# Shaping a nanobody against a Planctomycetia glutaredoxin

The target is a glutaredoxin family protein from Planctomycetia.

Target sequence: MNAHRSAIVYTRQGCHLCEEAEALLRGHGFRIEAVDIDCDRELQDRYGRCVPVVVIGGRERFRGRIDPILLRRLIAGLGL

Starting nanobody, numbered sequentially along the chain: QVQLVESGGGLVQPGRSLRLSCAASGYTIRLPRMAWYRQAPGKQRELVASIYLNTIRDYADSVKGRFTISRDNGKNTVYLQMNSLKPEDTAVYYCNVPIENYWGQGTQVTVSS

Co-folded model of the target and the binder:
């Protein structure tokens, strides 16, 4: 039931690395929930110096630039 | 491994209250959105309430003013306070993480005399 390609991406406006991460994930067929960390003080405190933060399968998988090789390995390892 | 565990359902008389809880485990992050749905016999599953972060709350028209969704700050536990319960609120209530399409097993709420 839960073998979808879905990701939560913590992001902020004007973040070029965030845009690159979302594009890479979409290129692999992921549905994305983009979360603007500037709408929530706790998220700003947690992620404000390290966006994008990518969560797949309930766990944080990447911060910053996504290595495309590591993403492909993760997809395969999760059976997606 | 992600799990959603609902609790707090039961049999109550009309006009009484219940508080449902849902604990989401297996997440290493604070979930941005969590929701409650319900399904009565012979009906489609319907959204009851959702909460985005700890700020934006949406409710079905049929429960506005009677139900309140809330969550613990910084935790992945969400609550549904159900006041002034009516027989038409009888349903199985499900906790949901919409982006992941994860569902709990549900908890039965029965409102009858």
């Amino acid at each position: 039931m839960n073998a979808h390609r879905s990701a939560i991406v913590y992001t902020r406006q004007g973040c070029h690395l965030c845009e690159e991460a979302e594009a890479l994930l979409r290129g692999h067929g992921f549905r994305i929930e983009a979360v603007d960390i500037d709408c929530d003080r706790e998220l700003q405190d947690r992620y404000g110096r390290c966006v994008p933060v990518v969560v797949i399968g309930g766990r944080e998988r990447f911060r910053g630039r996504i290595d495309p090789i590591l993403l492909r390995r993760l997809i395969a390892g999760l059976g997606l | 491994q992600v799990q959603l565990v609902e609790s707090g359902g039961g049999l109550v008389q009309p006009g009484r209250s219940l508080r449902l809880s849902c604990a989401a485990s297996g997440y290493t992050i604070r979930l941005p959105r969590m929701a409650w749905y319900r399904q009565a016999p012979g009906k489609q599953r319907e959204l009851v309430a959702s909460i985005y972060l700890n700020t934006i709350r949406d409710y079905a028209d049929s429960v506005k003013g009677r139900f309140t969704i809330s969550r613990d700050n910084g935790k992945n536990t969400v609550y549904l306070q159900m006041n002034s319960l009516k027989p038409e609120d009888t349903a199985v209530y499900y906790c949901n993480v919409p982006i992941e399409n994860y569902w709990g097993q549900g908890t039965q709420v029965t409102v009858s005399s």

All structures and binding outcomes here are computational estimates, and none has been measured.

## CDR2 and the rim of the interface

What does N54R do in the binder's CDR2? It comes out ahead in the prediction and becomes the incumbent, the design on which the next trial builds. Asn54 only grazes the target's Asp40, whereas Arg54 forms salt bridges with Asp40 and nearby Glu42. The likely explanation is reach and charge: a long, positive side chain can engage an acidic patch that a short, neutral amide leaves mostly unused.

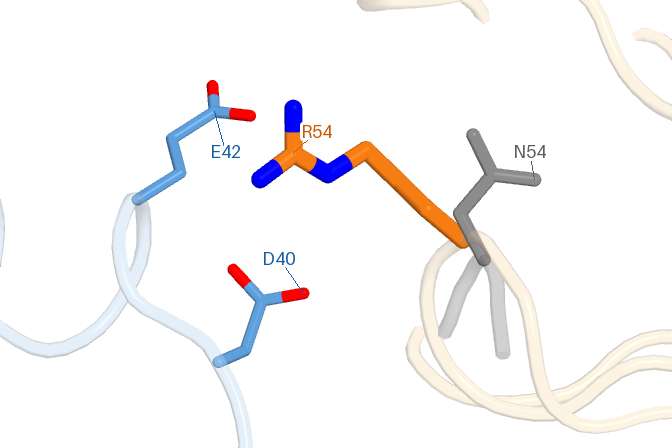
N54R beside target Asp40 and Glu42, with the old side chain in gray, the new one in orange and target residues in blue. Only one of the repeated predictions is pictured each time, with dashes for its possible hydrogen bonds; the description keeps to bonds found in a majority of the models.

How do G26H and Y27T in CDR1 fare together with N101Y in CDR3? The prediction puts them about level with the incumbent, which stays. The binder's Tyr101 rests against target His4 and Arg31 and hydrogen bonds to the latter, where asparagine made only glancing contact. Binder Thr27 keeps the packing against target Gly58 and adds a hydrogen bond to its backbone, while His26 remains peripheral. The backbone of binder Ile99 also gains a bond to target Ser6. Extra contacts, then, need not add up to a better design.

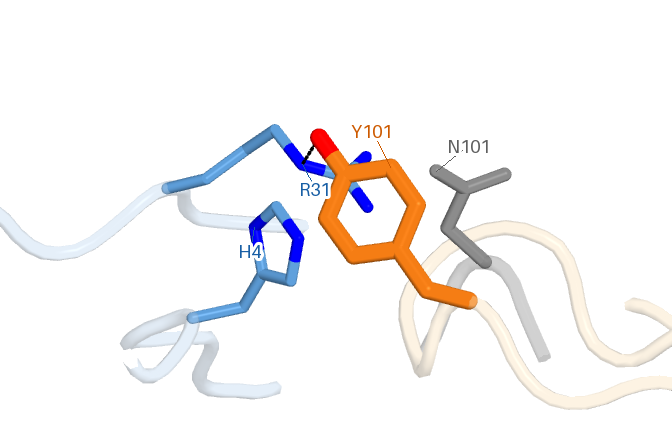
N101Y with target His4 and Arg31.

## Along CDR1 and CDR2

What happens with R30L, in the middle of CDR1? This substitution is predicted to destabilize the complex. The binder's backbone still hydrogen bonds to target Tyr10, but leucine cannot keep arginine's salt bridge to target Glu42. The cost could lie in the lost pairing or in a poor fit of leucine itself, and this trial cannot tell the two apart.

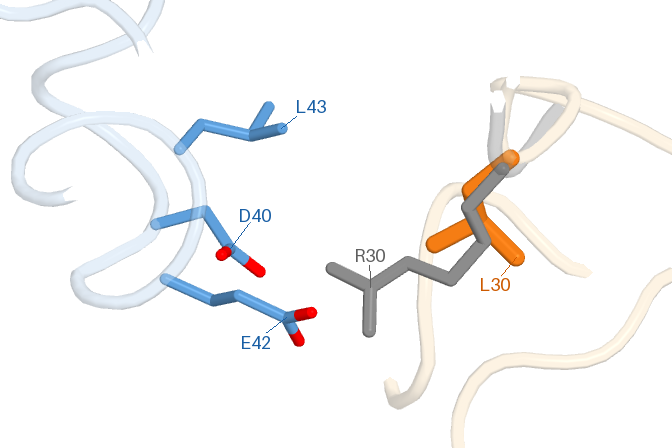
R30L near target Asp40, Glu42 and Leu43.

What if P32K in CDR1 is combined with L53I and R54Q in CDR2? The variant comes out far behind in the prediction. In the incumbent, Pro32 sits against target Ile8, Glu33 and Val35, Leu53 leans on target Cys39 and Leu43, and Arg54 pairs with the acidic patch. The variant cannot be placed reliably on the target, so its contacts are unknown. Losing proline's ring or arginine's charge could each matter, but no single substitution can be blamed.

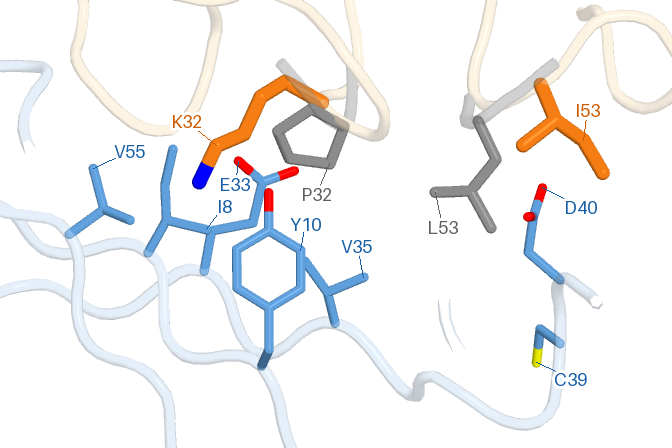
P32K and L53I laid onto the earlier design's pose, with target residues including Ile8, Glu33, Val35 and Cys39.

How does the binder respond to P32F alone? It is predicted to destabilize the complex severely, and no dependable binding arrangement emerges. Phenylalanine is nonpolar, like the target's Ile8 and Val35, so hydrophobicity alone is apparently not enough here. Proline is compact and restricts the backbone, and the aromatic replacement may be too bulky for this strand surface, or may let CDR1 lose its shape.

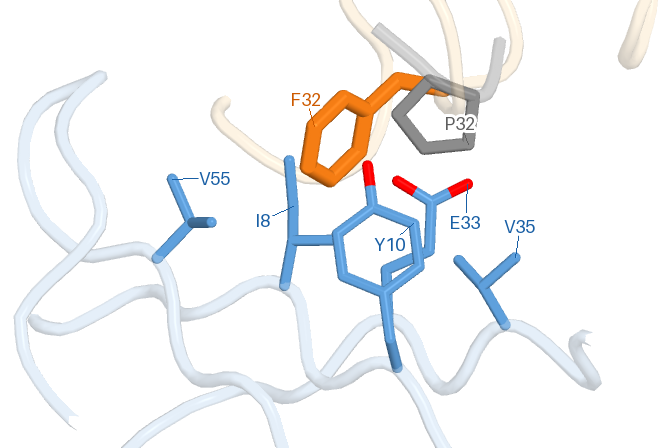
P32F laid onto the earlier design's pose, with target Ile8, Tyr10, Glu33, Val35 and Val55.

What does a charge reversal, R30E, do to CDR1? It leaves the prediction essentially unchanged, and the incumbent keeps its arginine. Binder Glu30 holds the backbone hydrogen bond to target Tyr10, but lies close to the similarly charged Glu42, and binder Arg54 loses its salt bridge to target Asp40. The contacts do not explain why this costs so little. The result does suggest that the salt bridge from position 30 is dispensable, and that its loss alone does not account for the leucine result.

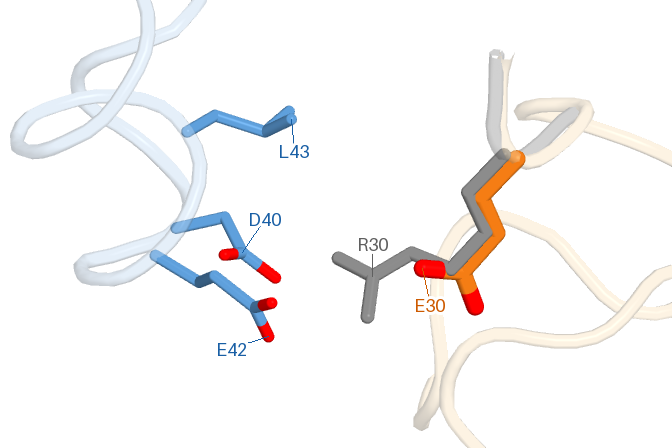
R30E near target Asp40, Glu42 and Leu43.

What comes of Y27F, which removes a hydroxyl from CDR1? The variant comes out behind in the prediction. Either ring lies against the target's Gly58. Farther away, binder Ile99 gains a backbone hydrogen bond to target Ser6 and loses its packing against target Ile32. That could reflect a small shift in how the nanobody sits, but the local contacts offer no clear cause.

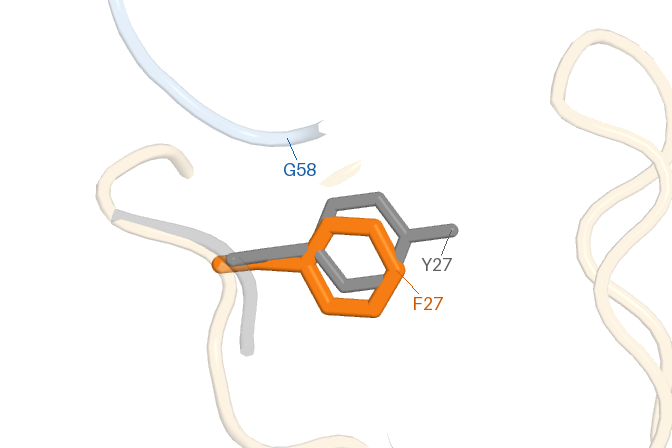
Y27F beside target Gly58.

And Y52I, in CDR2? The prediction places it behind the incumbent. Binder Tyr52 skims the target strand from Glu33 to Asp36, while the shorter isoleucine makes no lasting contact with the target. Perhaps the light touch of a broad ring is worth something, or perhaps tyrosine supports the binder's own loops.

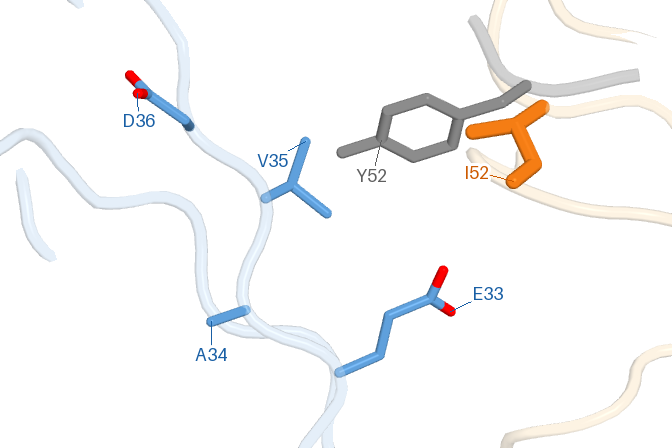
Y52I alongside target Glu33, Ala34, Val35 and Asp36.

## CDR3 and its neighboring loops

What is the effect of E100D in CDR3? It is predicted to stabilize the complex, and the new incumbent carries both N54R and E100D. Glutamate and aspartate each hydrogen bond to the target's Ser6, so the gain has no obvious source in the contacts. One possibility is that aspartate, shorter by a methylene, makes the same bond while giving up less freedom of movement.

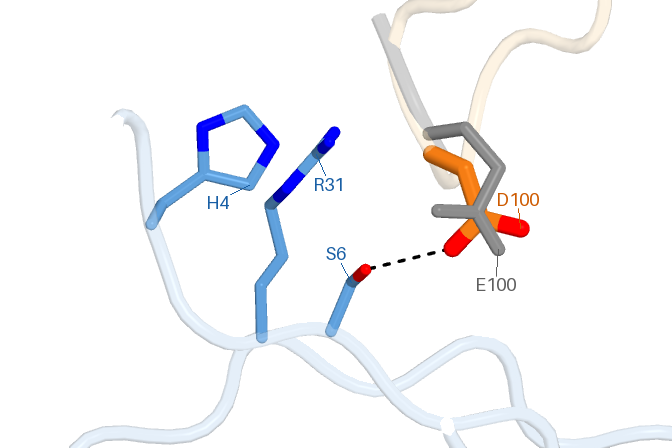
E100D with target His4, Ser6 and Arg31.

How does I99K fare, one residue earlier in the loop? It falls far behind in the prediction. Binder Ile99 nestles among the target's Ser6, Ile8, Arg31, Ile32 and Glu33, and its backbone hydrogen bonds to Arg31. With lysine, the model finds no convincing way to seat the binder. Although a glutamate borders this site, the useful surface probably consists of isoleucines and the carbon stems of charged residues, a poor home for lysine's charged tip.

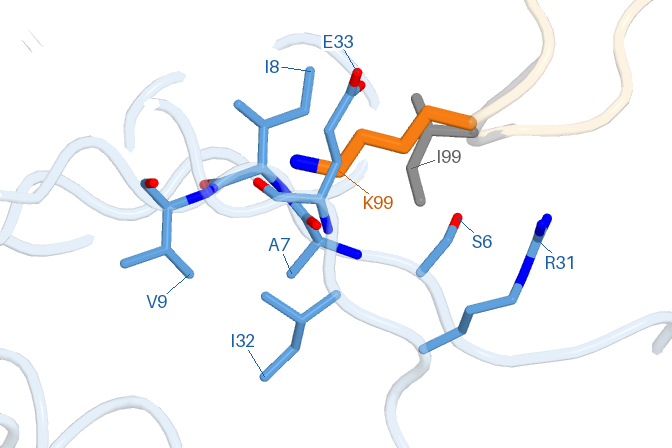
I99K laid onto the earlier design's pose, with target Ser6 to Val9 and Arg31 to Glu33.

What about P98E, also in CDR3? This trial is predicted to destabilize the complex greatly. Binder Pro98 merely brushes target Arg31, and a glutamate might seem a natural partner for that arginine, yet the variant has no trustworthy bound structure. The proline may matter mainly for loop shape, holding its neighbor Ile99 where it can meet the target.

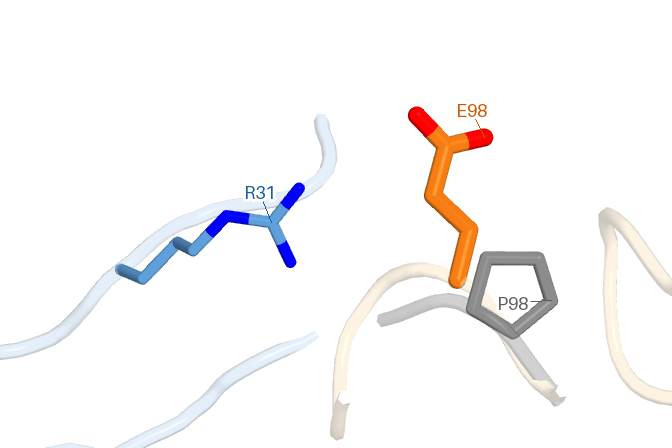
P98E near target Arg31.

What happens when all three loops change, through R30V, Y52T and I99L? The combination lands far behind the incumbent in the prediction. It removes binder Arg30, which in this incumbent pairs with target Asp40 and Glu42, shrinks the lightly touching Tyr52, and reshapes the closely packed Ile99. The variant's placement is too uncertain to show what replaces those contacts, and this trial alone cannot divide the loss among the substitutions.

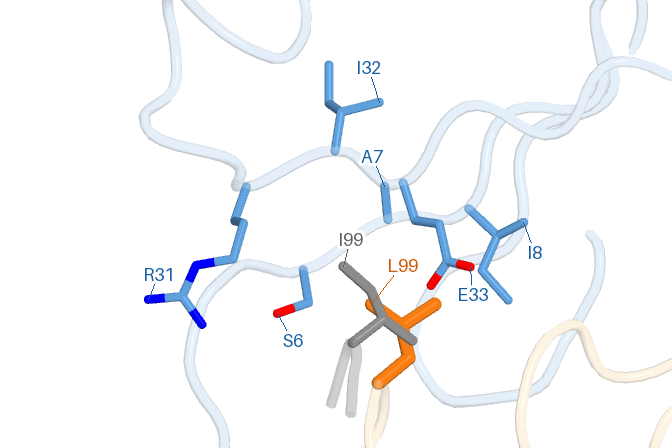
I99L with target Ser6 to Ile8 and Arg31 to Glu33.

What does G26S do at the start of CDR1? It is predicted to destabilize the complex by a wide margin. Binder Gly26 lies just within reach of target Gly57 and Gly58, and serine still grazes Gly58, while binder Ile99 loses its packing against target Ile32. These small changes do not explain so large an effect. Serine may alter the loop's conformation, but histidine appeared here in a combination that held level, so glycine is not an absolute requirement.

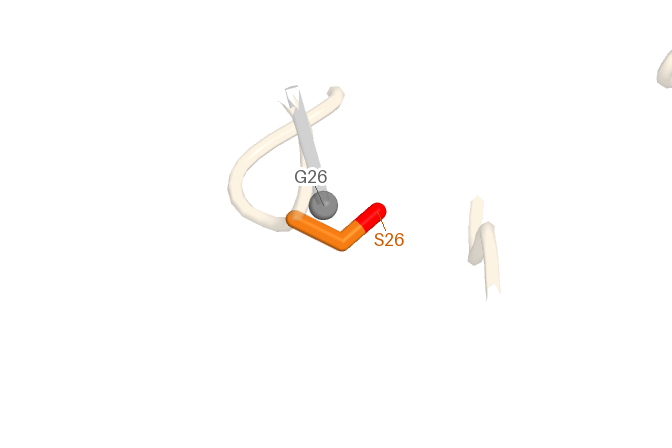
G26S, with no target residue close enough to be drawn.

How do P32V, L53V and I99L behave as a set, one in each loop? They come out far behind in the prediction, with no settled position on the target. Binder Leu53 makes only faint contact in this incumbent, around target Cys39 and Leu43, whereas Pro32 and Ile99 both press against target Ile8 and Glu33. Disturbing that shared surface is a plausible cause, though the substitutions are not separated here. Keeping every side chain nonpolar is evidently no guarantee of a fit.

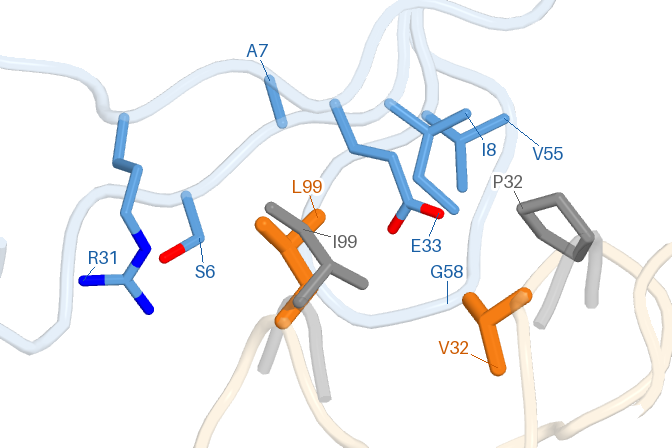
I99L and P32V with target residues including Ser6, Ile8, Arg31, Glu33 and Val55.

Where does I99H leave the design? Far behind the incumbent in the prediction, again without a reliable bound arrangement. Histidine puts a flat, polar ring where the binder had a branched hydrocarbon. It probably matches neither the shape nor the chemistry of the site between the target's Ile8 and Arg31.

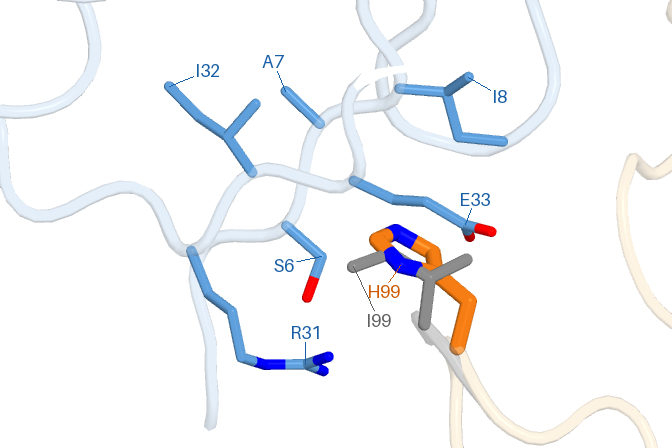
I99H with target Ser6 to Ile8 and Arg31 to Glu33.

What does I99L do on its own? It is predicted to destabilize the complex sharply, although this time the contacts can be read. Binder Leu99 makes backbone hydrogen bonds to target Ser6 and Arg31 and covers much the same surface, gaining Ala7 but losing Ile32 on the target. Leucine differs from isoleucine only in where it branches, so the site appears to select for shape, or for isoleucine's preference for an extended backbone. This substitution could be enough to explain both earlier combinations that contained it.

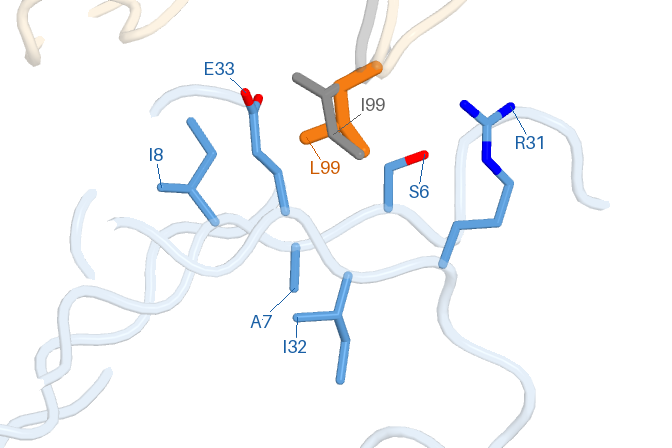
I99L among target Ser6, Ala7, Ile8, Arg31, Ile32 and Glu33.

## The middle and end of CDR1

What follows from three consecutive CDR1 substitutions, I29V, R30P and L31I? Together they come out ahead in the prediction, and all three join the incumbent. Binder Val29 keeps the contact with target Val55. Pro30 gives up arginine's salt bridges to target Asp40 and Glu42, but retains the backbone hydrogen bond to Tyr10 and settles against Arg46 on a target helix. Binder Ile31 has no persistent contact, where leucine just reached target Ile8. Proline may stiffen the loop in a useful shape, but the credit belongs to the group.

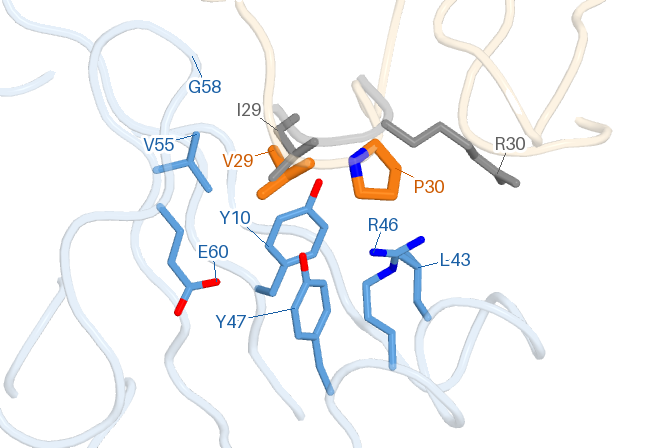
I29V and R30P with target residues including Tyr10, Arg46 and Val55.

How does the design fare with R33S in CDR1, Y52K in CDR2 and D100F in CDR3? It drops far behind in the prediction. Binder Ser33 offers target Glu33 a hydrogen bond in place of a salt bridge, and Lys52 stays marginal. Binder Phe100 trades the hydrogen bond to target Ser6 for packing against Ser6, Ile8 and Val55, while binder Val29 picks up contact with target Glu60. The added packing seems not to repay the lost polar interactions, though the individual costs are unknown.

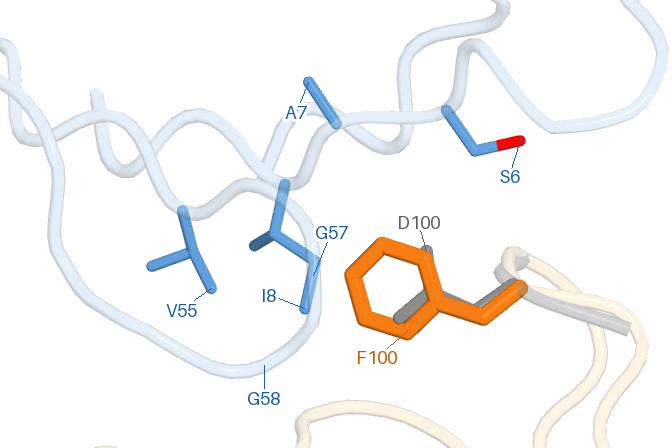
D100F with target residues including Ser6, Ile8 and Val55.

And what does R33Y do as a single substitution? It is predicted to destabilize the complex, so the incumbent stands. Binder Arg33 forms a salt bridge with the target's Glu33, which tyrosine hardly touches, and binder Pro32 also loses its packing against that glutamate. The arginine may therefore both complement the charge and hold the glutamate against the neighboring proline.

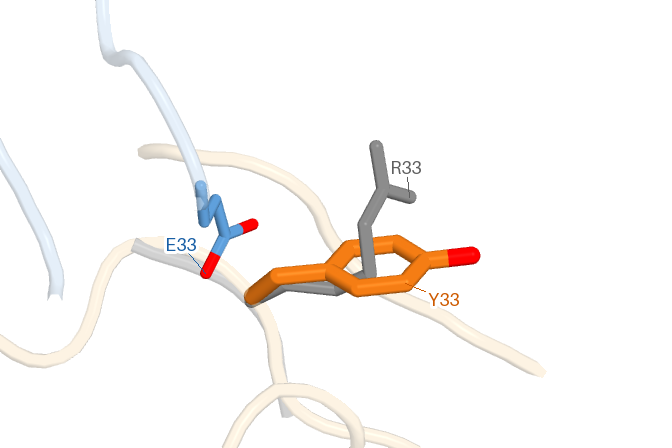
R33Y beside target Glu33.

## The interface as a whole

The best design carries I29V, R30P, L31I, N54R and E100D. It comes out far ahead of the starting nanobody in the prediction, and its interface is modelled with confidence.

Final sequence: QVQLVESGGGLVQPGRSLRLSCAASGYTVPIPRMAWYRQAPGKQRELVASIYLRTIRDYADSVKGRFTISRDNGKNTVYLQMNSLKPEDTAVYYCNVPIDNYWGQGTQVTVSS

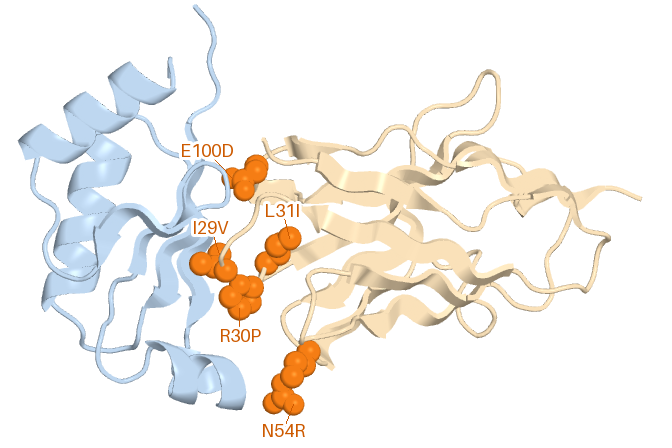
The final complex, with the target in pale blue, the binder in pale orange and side chains that differ from the start as orange spheres.

The predictions favor a close, nonpolar fit over the target strands around Ile8 and Glu33, supplied by binder Ile99 and Pro32, with Pro98 probably shaping CDR3. Around that center they favor well-placed charges on the binder: Arg33 for target Glu33, Arg54 for target Asp40, and the short Asp100 for target Ser6.

Along CDR1, the favored design sets Tyr27 and the backbone of Thr28 against target Gly58, and a small hydrophobic residue at 29 against target Val55. Binder position 30 bonds to target Tyr10 through its backbone and need not be positive. Proline suits it in the company of Val29 and Ile31, while leucine alone is disfavored.

The binder substitutions that the predictions most strongly discourage are lysine, histidine or even leucine at 99, phenylalanine at 32, glutamate at 98 and serine at 26. They also favor keeping the tyrosines at 27 and 52. Against this target, neither a conservative substitution nor a position with little direct contact should be assumed safe.